The target was a BolA family transcriptional regulator from Gammaproteobacteria.

Target sequence: MDPQQIEAILNDNLPLSFVKADGDGSHFQVIAVGDCFDGVSRIKKQKMIYGPLQEHISSGALHALTIKTFTEAQWQKDKKLMFPDLG

Starting nanobody, numbered sequentially along the chain: QVQLVESGGGSVQAGGSLRLSCAASGSTRSILAIGWFRQAPGKEREGVAALDWNTGATYYANSVKGRFTVSLDNAKNTVYLQMNSLKPEDTALYYCAAYAPLSGDGGFRIGYSYWGQGTQVTVSA

Predicted complex (target, then binder):
């Protein structure tokens, strides 16, 4: 399974403004950004990501998945760190 | 892992121009931003310009706005810093760095974790 397949599945199933996956073929890291995560418990966020991917997890195509989710507001805070002050 | 190689540094007279290059290789899919930083002797390292790898948006320090332009060549995975109207105070060692997740860490740390070796820019009066 490749990172682009993970991104496509998540984009098709969740209203995300940004998604990026990277990995070594069976172990992947995912960043997902969207206000669908606003006010949502940590457990529910995990279910929201794992649900669309469940068939690939069950088949063994995905062995390990590390997930980090952001609301749009949280993502804008990270962007300030990416682009440190204009001083 | 991301590897970065800077090139294009040199000496110019005030008012001159140089173009720096930052060639990225390795896990370039994981890059979120490329930043240009500089450090002059006796000074702290400072951010100069940055490019959002995914959107192409660009950001500049006030001291270089209107003089420096950052751009990306997607086909070569190379970021350029075009420096025009150079001043003696632009003299510094210039670095590119990648804002990206650290690979292999179950903690999923994100930051400017990958740095080039630097290229010297010297601007004489």

All structures and effects on binding reported here were computed, not measured.

## Mutant 1: S30T+L32I+A33F

In the binder's CDR1, Ser30 lay against target Asp22, Leu32 against Phe18, Ile31, Trp75 and Met82, and Ala33 against Met82 and Phe83. As a variant of the parent (the best design so far), S30T+L32I+A33F was a weaker predicted binder. It could not be placed reliably, and no single substitution could be blamed.

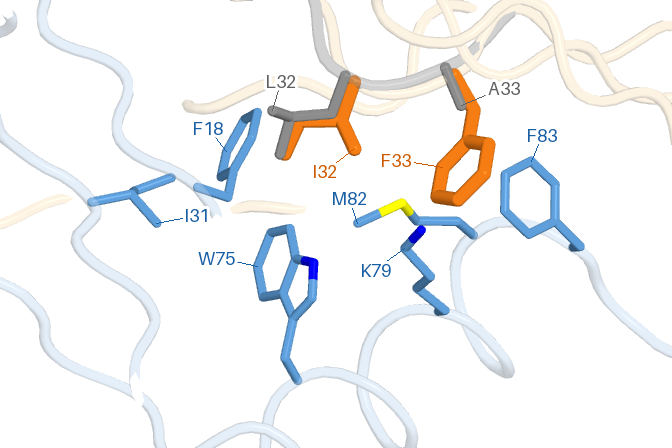
L32I+A33F overlaid on the parent's pose near Phe18, Met82 and Phe83, with old side chains gray, new ones orange and target residues blue. Throughout, dashed lines are the polar contacts of just the one model drawn; a bond that most other predictions lack is treated as absent in the text.

## Mutant 2: F108I

Phe108 in CDR3 rested on the target's strand residues Gln29, Ile31, Thr66 and Lys68. With F108I, predicted affinity fell. No dependable pose emerged, leaving unclear why the smaller side chain fared worse in this parent.

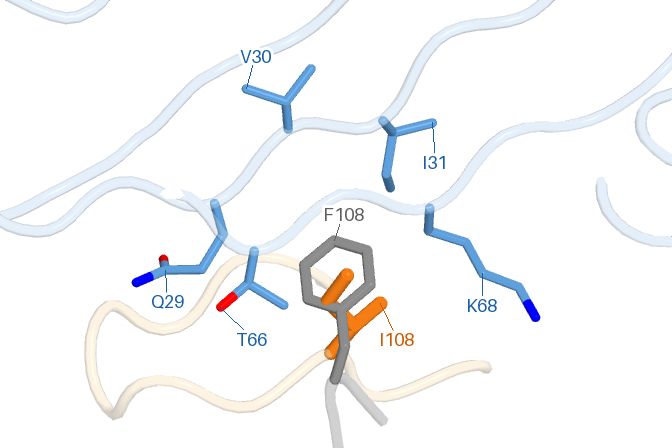
F108I beside target Gln29, Ile31, Thr66 and Lys68.

## Mutant 3: Y112R

Tyr112 in CDR3 leaned on target Met82 and hydrogen-bonded to its backbone. Carrying Y112R, the binder formed a weaker modelled interaction than the parent. Its placement was uncertain; a flexible, charged arginine probably suited methionine less than an aromatic ring did.

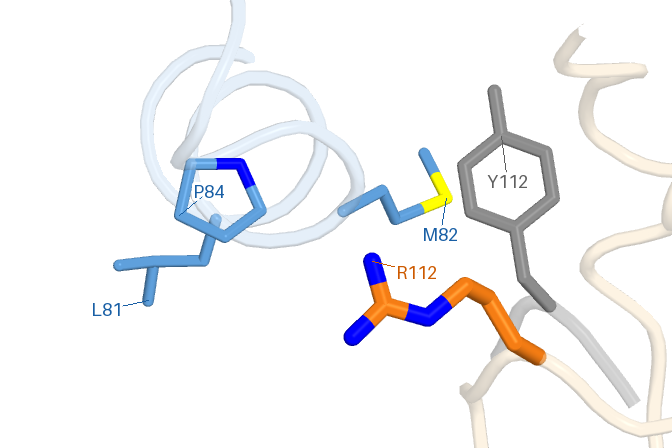
Y112R near target Leu81, Met82 and Pro84.

## Mutant 4: D52K+Y59H

In CDR2, Asp52 formed a salt bridge with target Lys79, and both it and Tyr59 touched Phe83. The model suggested that D52K+Y59H lowered affinity. The pose was unreliable, perhaps because two lysines would repel, although the histidine could also have contributed.

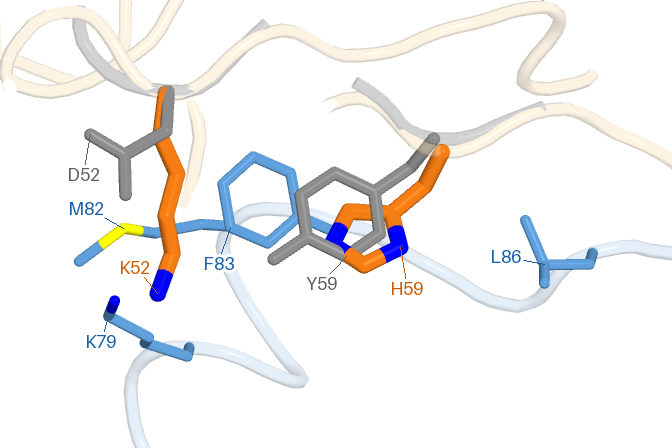
D52K+Y59H overlaid on the parent's pose near target Lys79 and Phe83.

## Mutant 5: D52V

This substitution changed Asp52, the partner of target Lys79, on its own. Put simply, D52V was predicted to make the binder stick less tightly. No convincing pose was found. Valine is uncharged, suggesting that losing the salt bridge was costly even without repulsion.

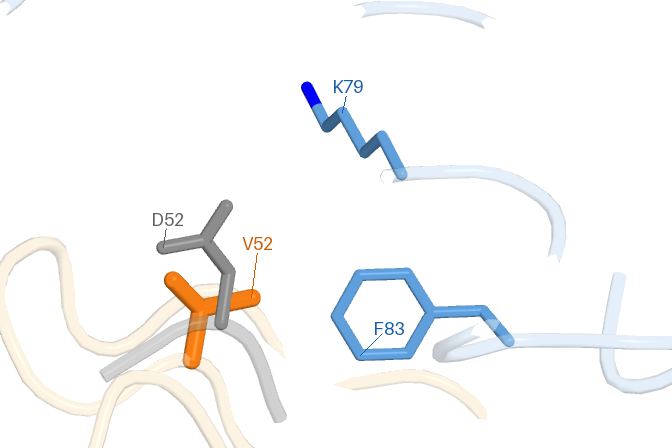
D52V beside target Lys79 and Phe83.

## Mutant 6: D105R

Asp105 in CDR3 made no lasting contact with the target. The D105R variant was a weaker predicted binder than the parent. It lacked a reliable pose, and the contacts offered no explanation. The starting design remained the parent.

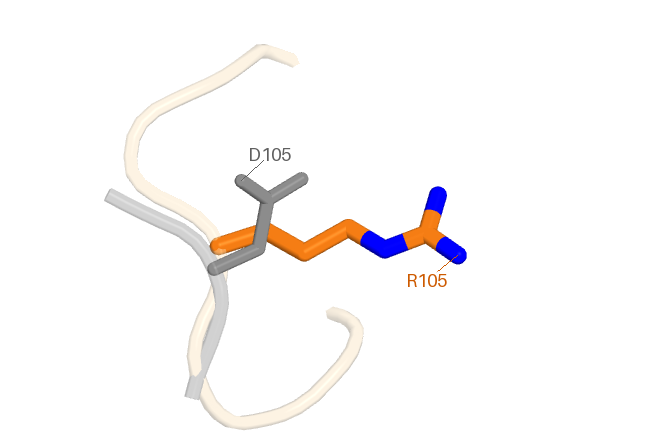
D105R overlaid on the parent's pose, with no target residue close enough to draw.

## Mutant 7: A33G+P101F

Ala33 in CDR1 contacted target Met82 and Phe83, while Pro101 in CDR3 only grazed Gln29. With A33G+P101F, predicted affinity rose, and this mutant became the parent.

Gly33 scarcely reached the target, but Phe101 spread across Lys20, Asp22, Gln29 and Ile31. Binder Arg29, Ser30 and Leu102 gained hydrogen bonds to Lys20, Asp22 and Gln29, respectively, although some packing was lost elsewhere. The ring plausibly covered strand surface that proline had left bare, but neither substitution was tested alone.

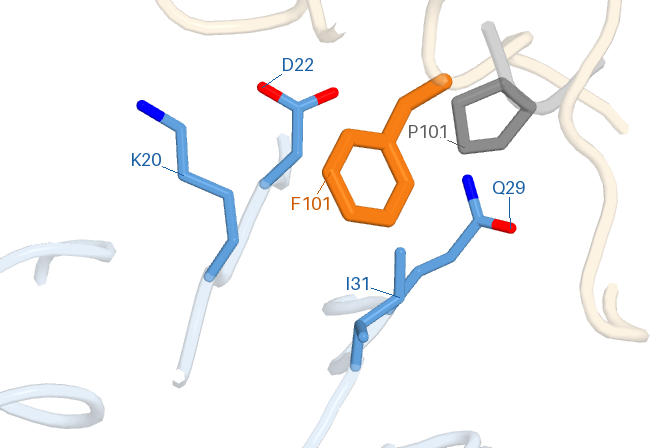
P101F beside target Lys20, Asp22, Gln29 and Ile31.

## Mutant 8: G107R

Gly107 in CDR3 brushed target Gln29 and Thr66. Carrying G107R, the binder formed a stronger modelled interaction than the parent, and the substitution was kept.

Arg107 itself held no stable contact. However, neighbouring Phe108 gained packing against Gln29 and Thr66, while binder Arg29 lost its backbone hydrogen bond to Lys20. The benefit was probably indirect, perhaps because replacing glycine restrained the loop.

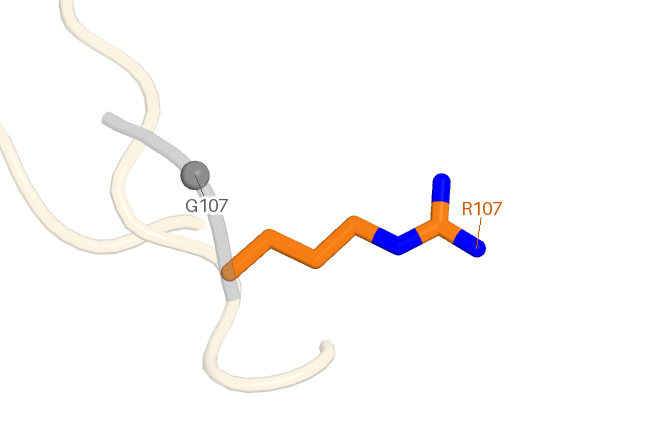
G107R with the parent overlaid on the new pose and no target residue close enough to draw.

## Mutant 9: F108W

Phe108 now covered target Gln29 to Ile31 and Thr66 to Lys68, with a backbone hydrogen bond to Lys68. The model suggested that F108W left affinity lower than before. Tryptophan retained only Ile31, Thr66 and Lys68 and lost the hydrogen bond, so its double ring may have been too bulky to settle here.

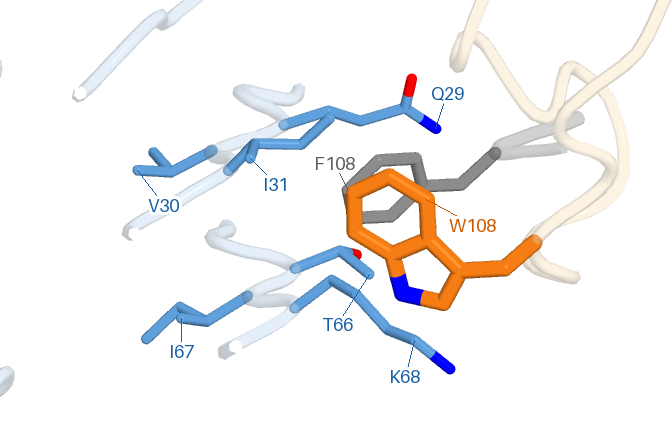
F108W beside target Gln29 to Ile31 and Thr66 to Lys68.

## Mutant 10: N54K+Y59W

In CDR2, Asn54 touched target Phe18 and hydrogen-bonded to Lys20, while Tyr59 lay on Phe83 and Leu86. N54K+Y59W was expected to make the binder stick less tightly.

Trp59 added Pro84 to its contacts, and Lys54 kept Phe18 but lost the hydrogen bond. Placing a positive charge near Lys20 may have outweighed the extra packing, though the two effects were not separated.

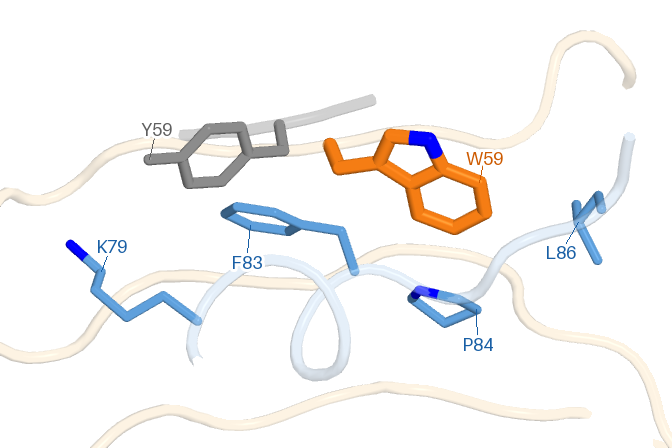
Y59W near target Phe83, Pro84 and Leu86.

## Mutant 11: A50K

Ala50 in CDR2 lightly touched target Met82, Phe83 and Leu86. As a variant of the parent, A50K was a weaker predicted binder. Lysine did pack against Phe83, but confining a charge among hydrophobic residues probably cost more than that contact returned.

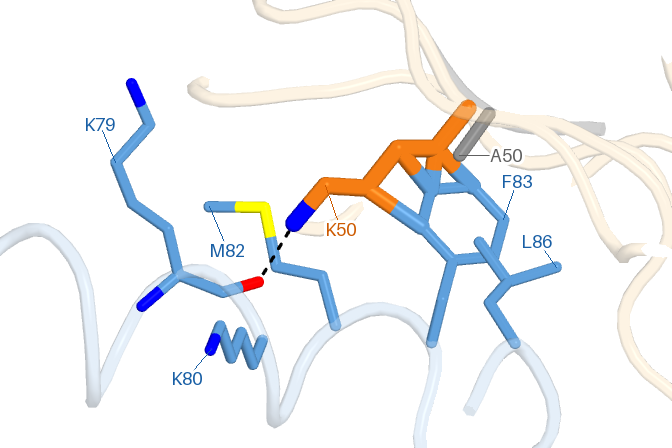
A50K near target Met82, Phe83 and Leu86.

## Mutant 12: L51T+Y99M

Leu51 in CDR2 grazed target Met82. Tyr99 in CDR3 sat on the helix at Leu81 and Met82 and hydrogen-bonded to the backbone of Asp78. With L51T+Y99M, predicted affinity fell.

Thr51 only brushed Phe83, Met99 retained just Met82, and binder Tyr112 lost its packing on that residue. Reduced coverage of the helix was a likely cause, although L51T could have played a part.

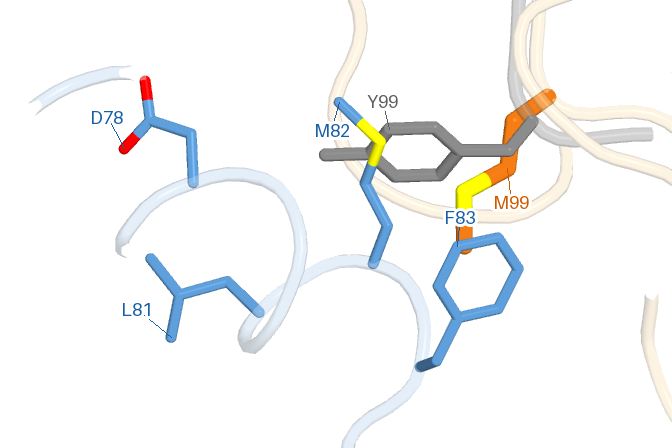
Y99M beside target Asp78, Leu81 and Met82.

## Mutant 13: F108I

This substitution returned in a parent containing Gly33, Phe101 and Arg107, where Phe108 spanned target Gln29 to Ile31 and Thr66 to Lys68. Carrying F108I, the binder formed a far stronger modelled interaction and became the parent.

Ile108 kept Gln29 and Thr66 to Lys68 but lost Val30, Ile31 and the backbone hydrogen bond. Meanwhile, binder Ser30, Asp52 and Ser103 gained packing on Asp22, Met82 and Gln29, respectively. With Phe101 now also covering Gln29 and Ile31, a compact side chain may have let the binder seat better. The contrast with mutant 2 showed that the effect depended on the surrounding sequence.

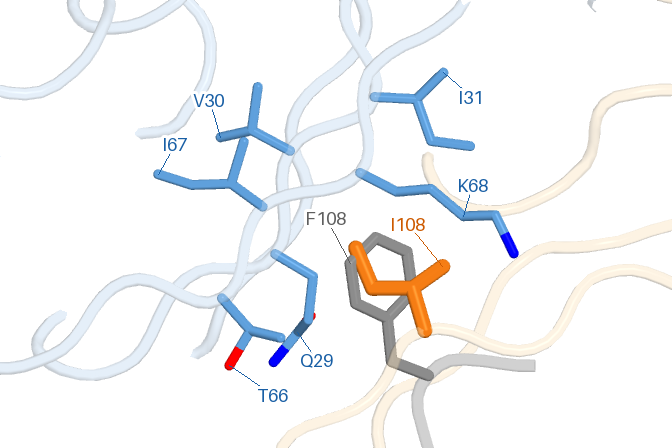
F108I beside target Gln29 to Ile31 and Thr66 to Lys68.

## Mutant 14: S103N

Ser103 in CDR3 rested against target Gln29. The model suggested that S103N lowered affinity. Asparagine made no lasting contact, and binder Asp52 lost Met82, although Tyr59 gained Leu86. The larger amide probably fitted poorly where serine had approached closely.

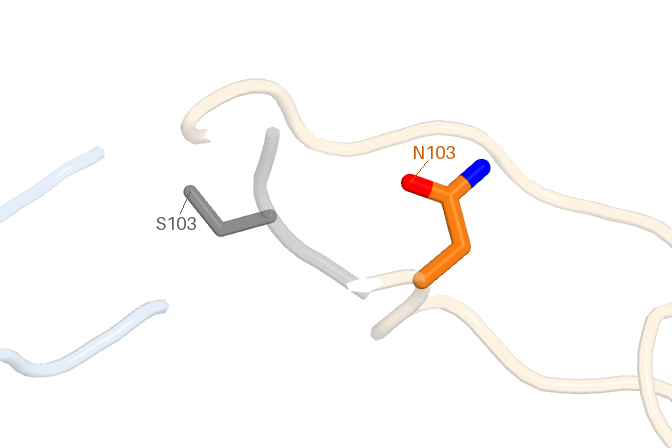
S103N with the parent overlaid on the new pose and no target residue close enough to draw.

## Mutant 15: Y59E+Y99W+L102N

Tyr59 touched target Phe83, Tyr99 contacted Leu81, Met82 and the backbone of Asp78, and Leu102 had no stable partner. Y59E+Y99W+L102N was predicted to make the binder stick more tightly, and all three substitutions were kept.

Trp99 gave up the hydrogen bond but lay along Asp78, Lys79, Leu81 and Met82. Glu59 still touched Phe83, and Asn102 remained unengaged. Binder Ser103 gained a hydrogen bond to Gln29, while Leu32 lost Trp75. Broader coverage of the helix was a plausible explanation, but no substitution was isolated.

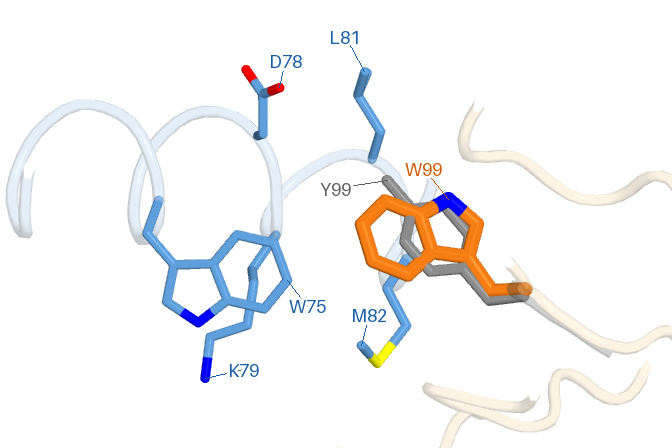
Y99W beside target Asp78, Lys79, Leu81 and Met82.

## Mutant 16: D52W

Asp52 still paired with target Lys79 and now touched Met82. The D52W variant was a far weaker predicted binder than the parent and could not be placed reliably. As with lysine and valine, the lost negative charge was the likely cause, perhaps compounded here by bulk.

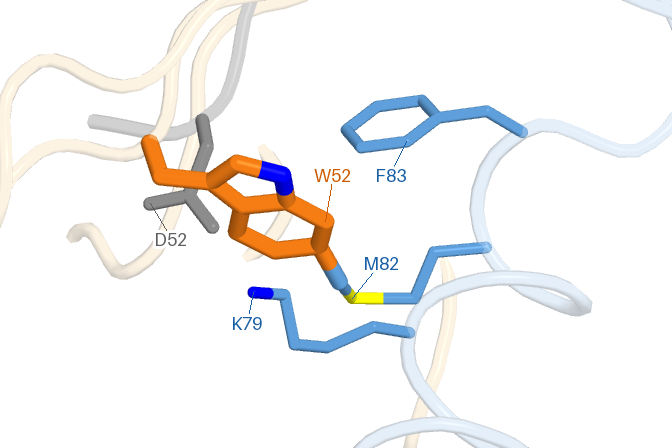
D52W near target Lys79, Met82 and Phe83.

## Mutant 17: I108W

Ile108 lay against target Gln29, Ile31 and Thr66 to Lys68. With I108W, predicted affinity fell sharply.

Tryptophan kept Ile31 and Lys68 and reached Phe70, but left Gln29, Thr66 and Ile67. Binder Ser103 lost its hydrogen bond to Gln29, and new contacts from Leu32 and Asn102 did not compensate. As in mutant 9, the large ring seemed to fit poorly against these strands.

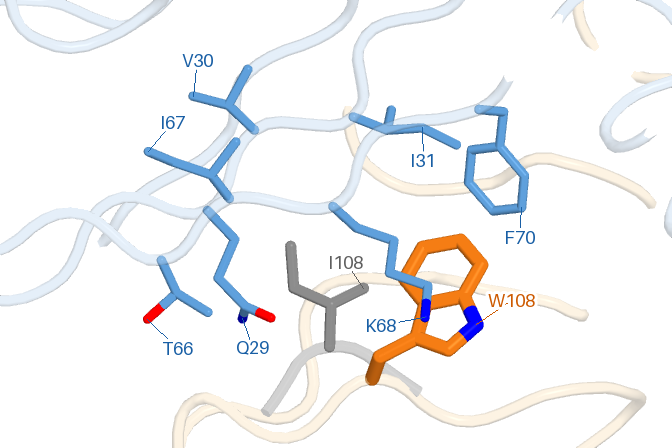
I108W near target Gln29, Ile31, Thr66, Lys68 and Phe70.

## What the predictions favored

The best design was mutant 15, which carried A33G+Y59E+Y99W+P101F+L102N+G107R+F108I. It had a confidently modelled interface and far stronger predicted binding than the starting nanobody.

Final sequence: QVQLVESGGGSVQAGGSLRLSCAASGSTRSILGIGWFRQAPGKEREGVAALDWNTGATEYANSVKGRFTVSLDNAKNTVYLQMNSLKPEDTALYYCAAWAFNSGDGRIRIGYSYWGQGTQVTVSA

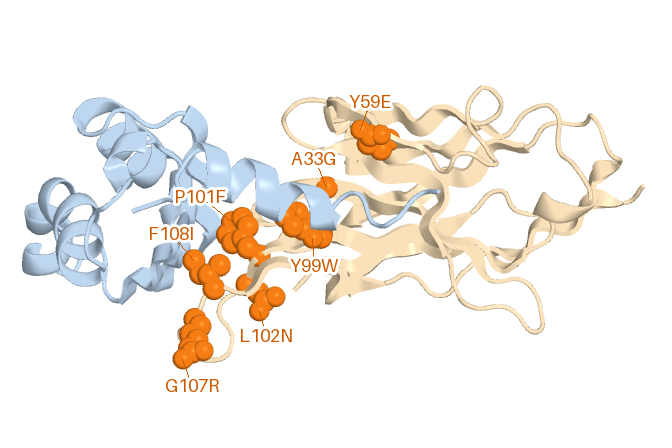
The final complex, with the target pale blue, the binder pale orange and side chains differing from the start as orange spheres.

On the target's strands, the predictions favored an aromatic ring at binder position 101, a small polar serine at 103 and, in the later parent, a compact hydrophobic isoleucine at 108. Arginine at 107 appeared to help indirectly. On the helix around Met82, they favored aspartate at 52 to pair with Lys79, tyrosine at 112 and a broad aromatic at 99. The evidence for positions 99 and 101 came only from combined substitutions. Binder Arg29 kept its salt bridge to target Glu7 but was never varied.

The predictions disfavored replacing Asp52, placing tryptophan at 108 or asparagine at 103, and introducing positive charge at 50, 105, 112 or possibly 54.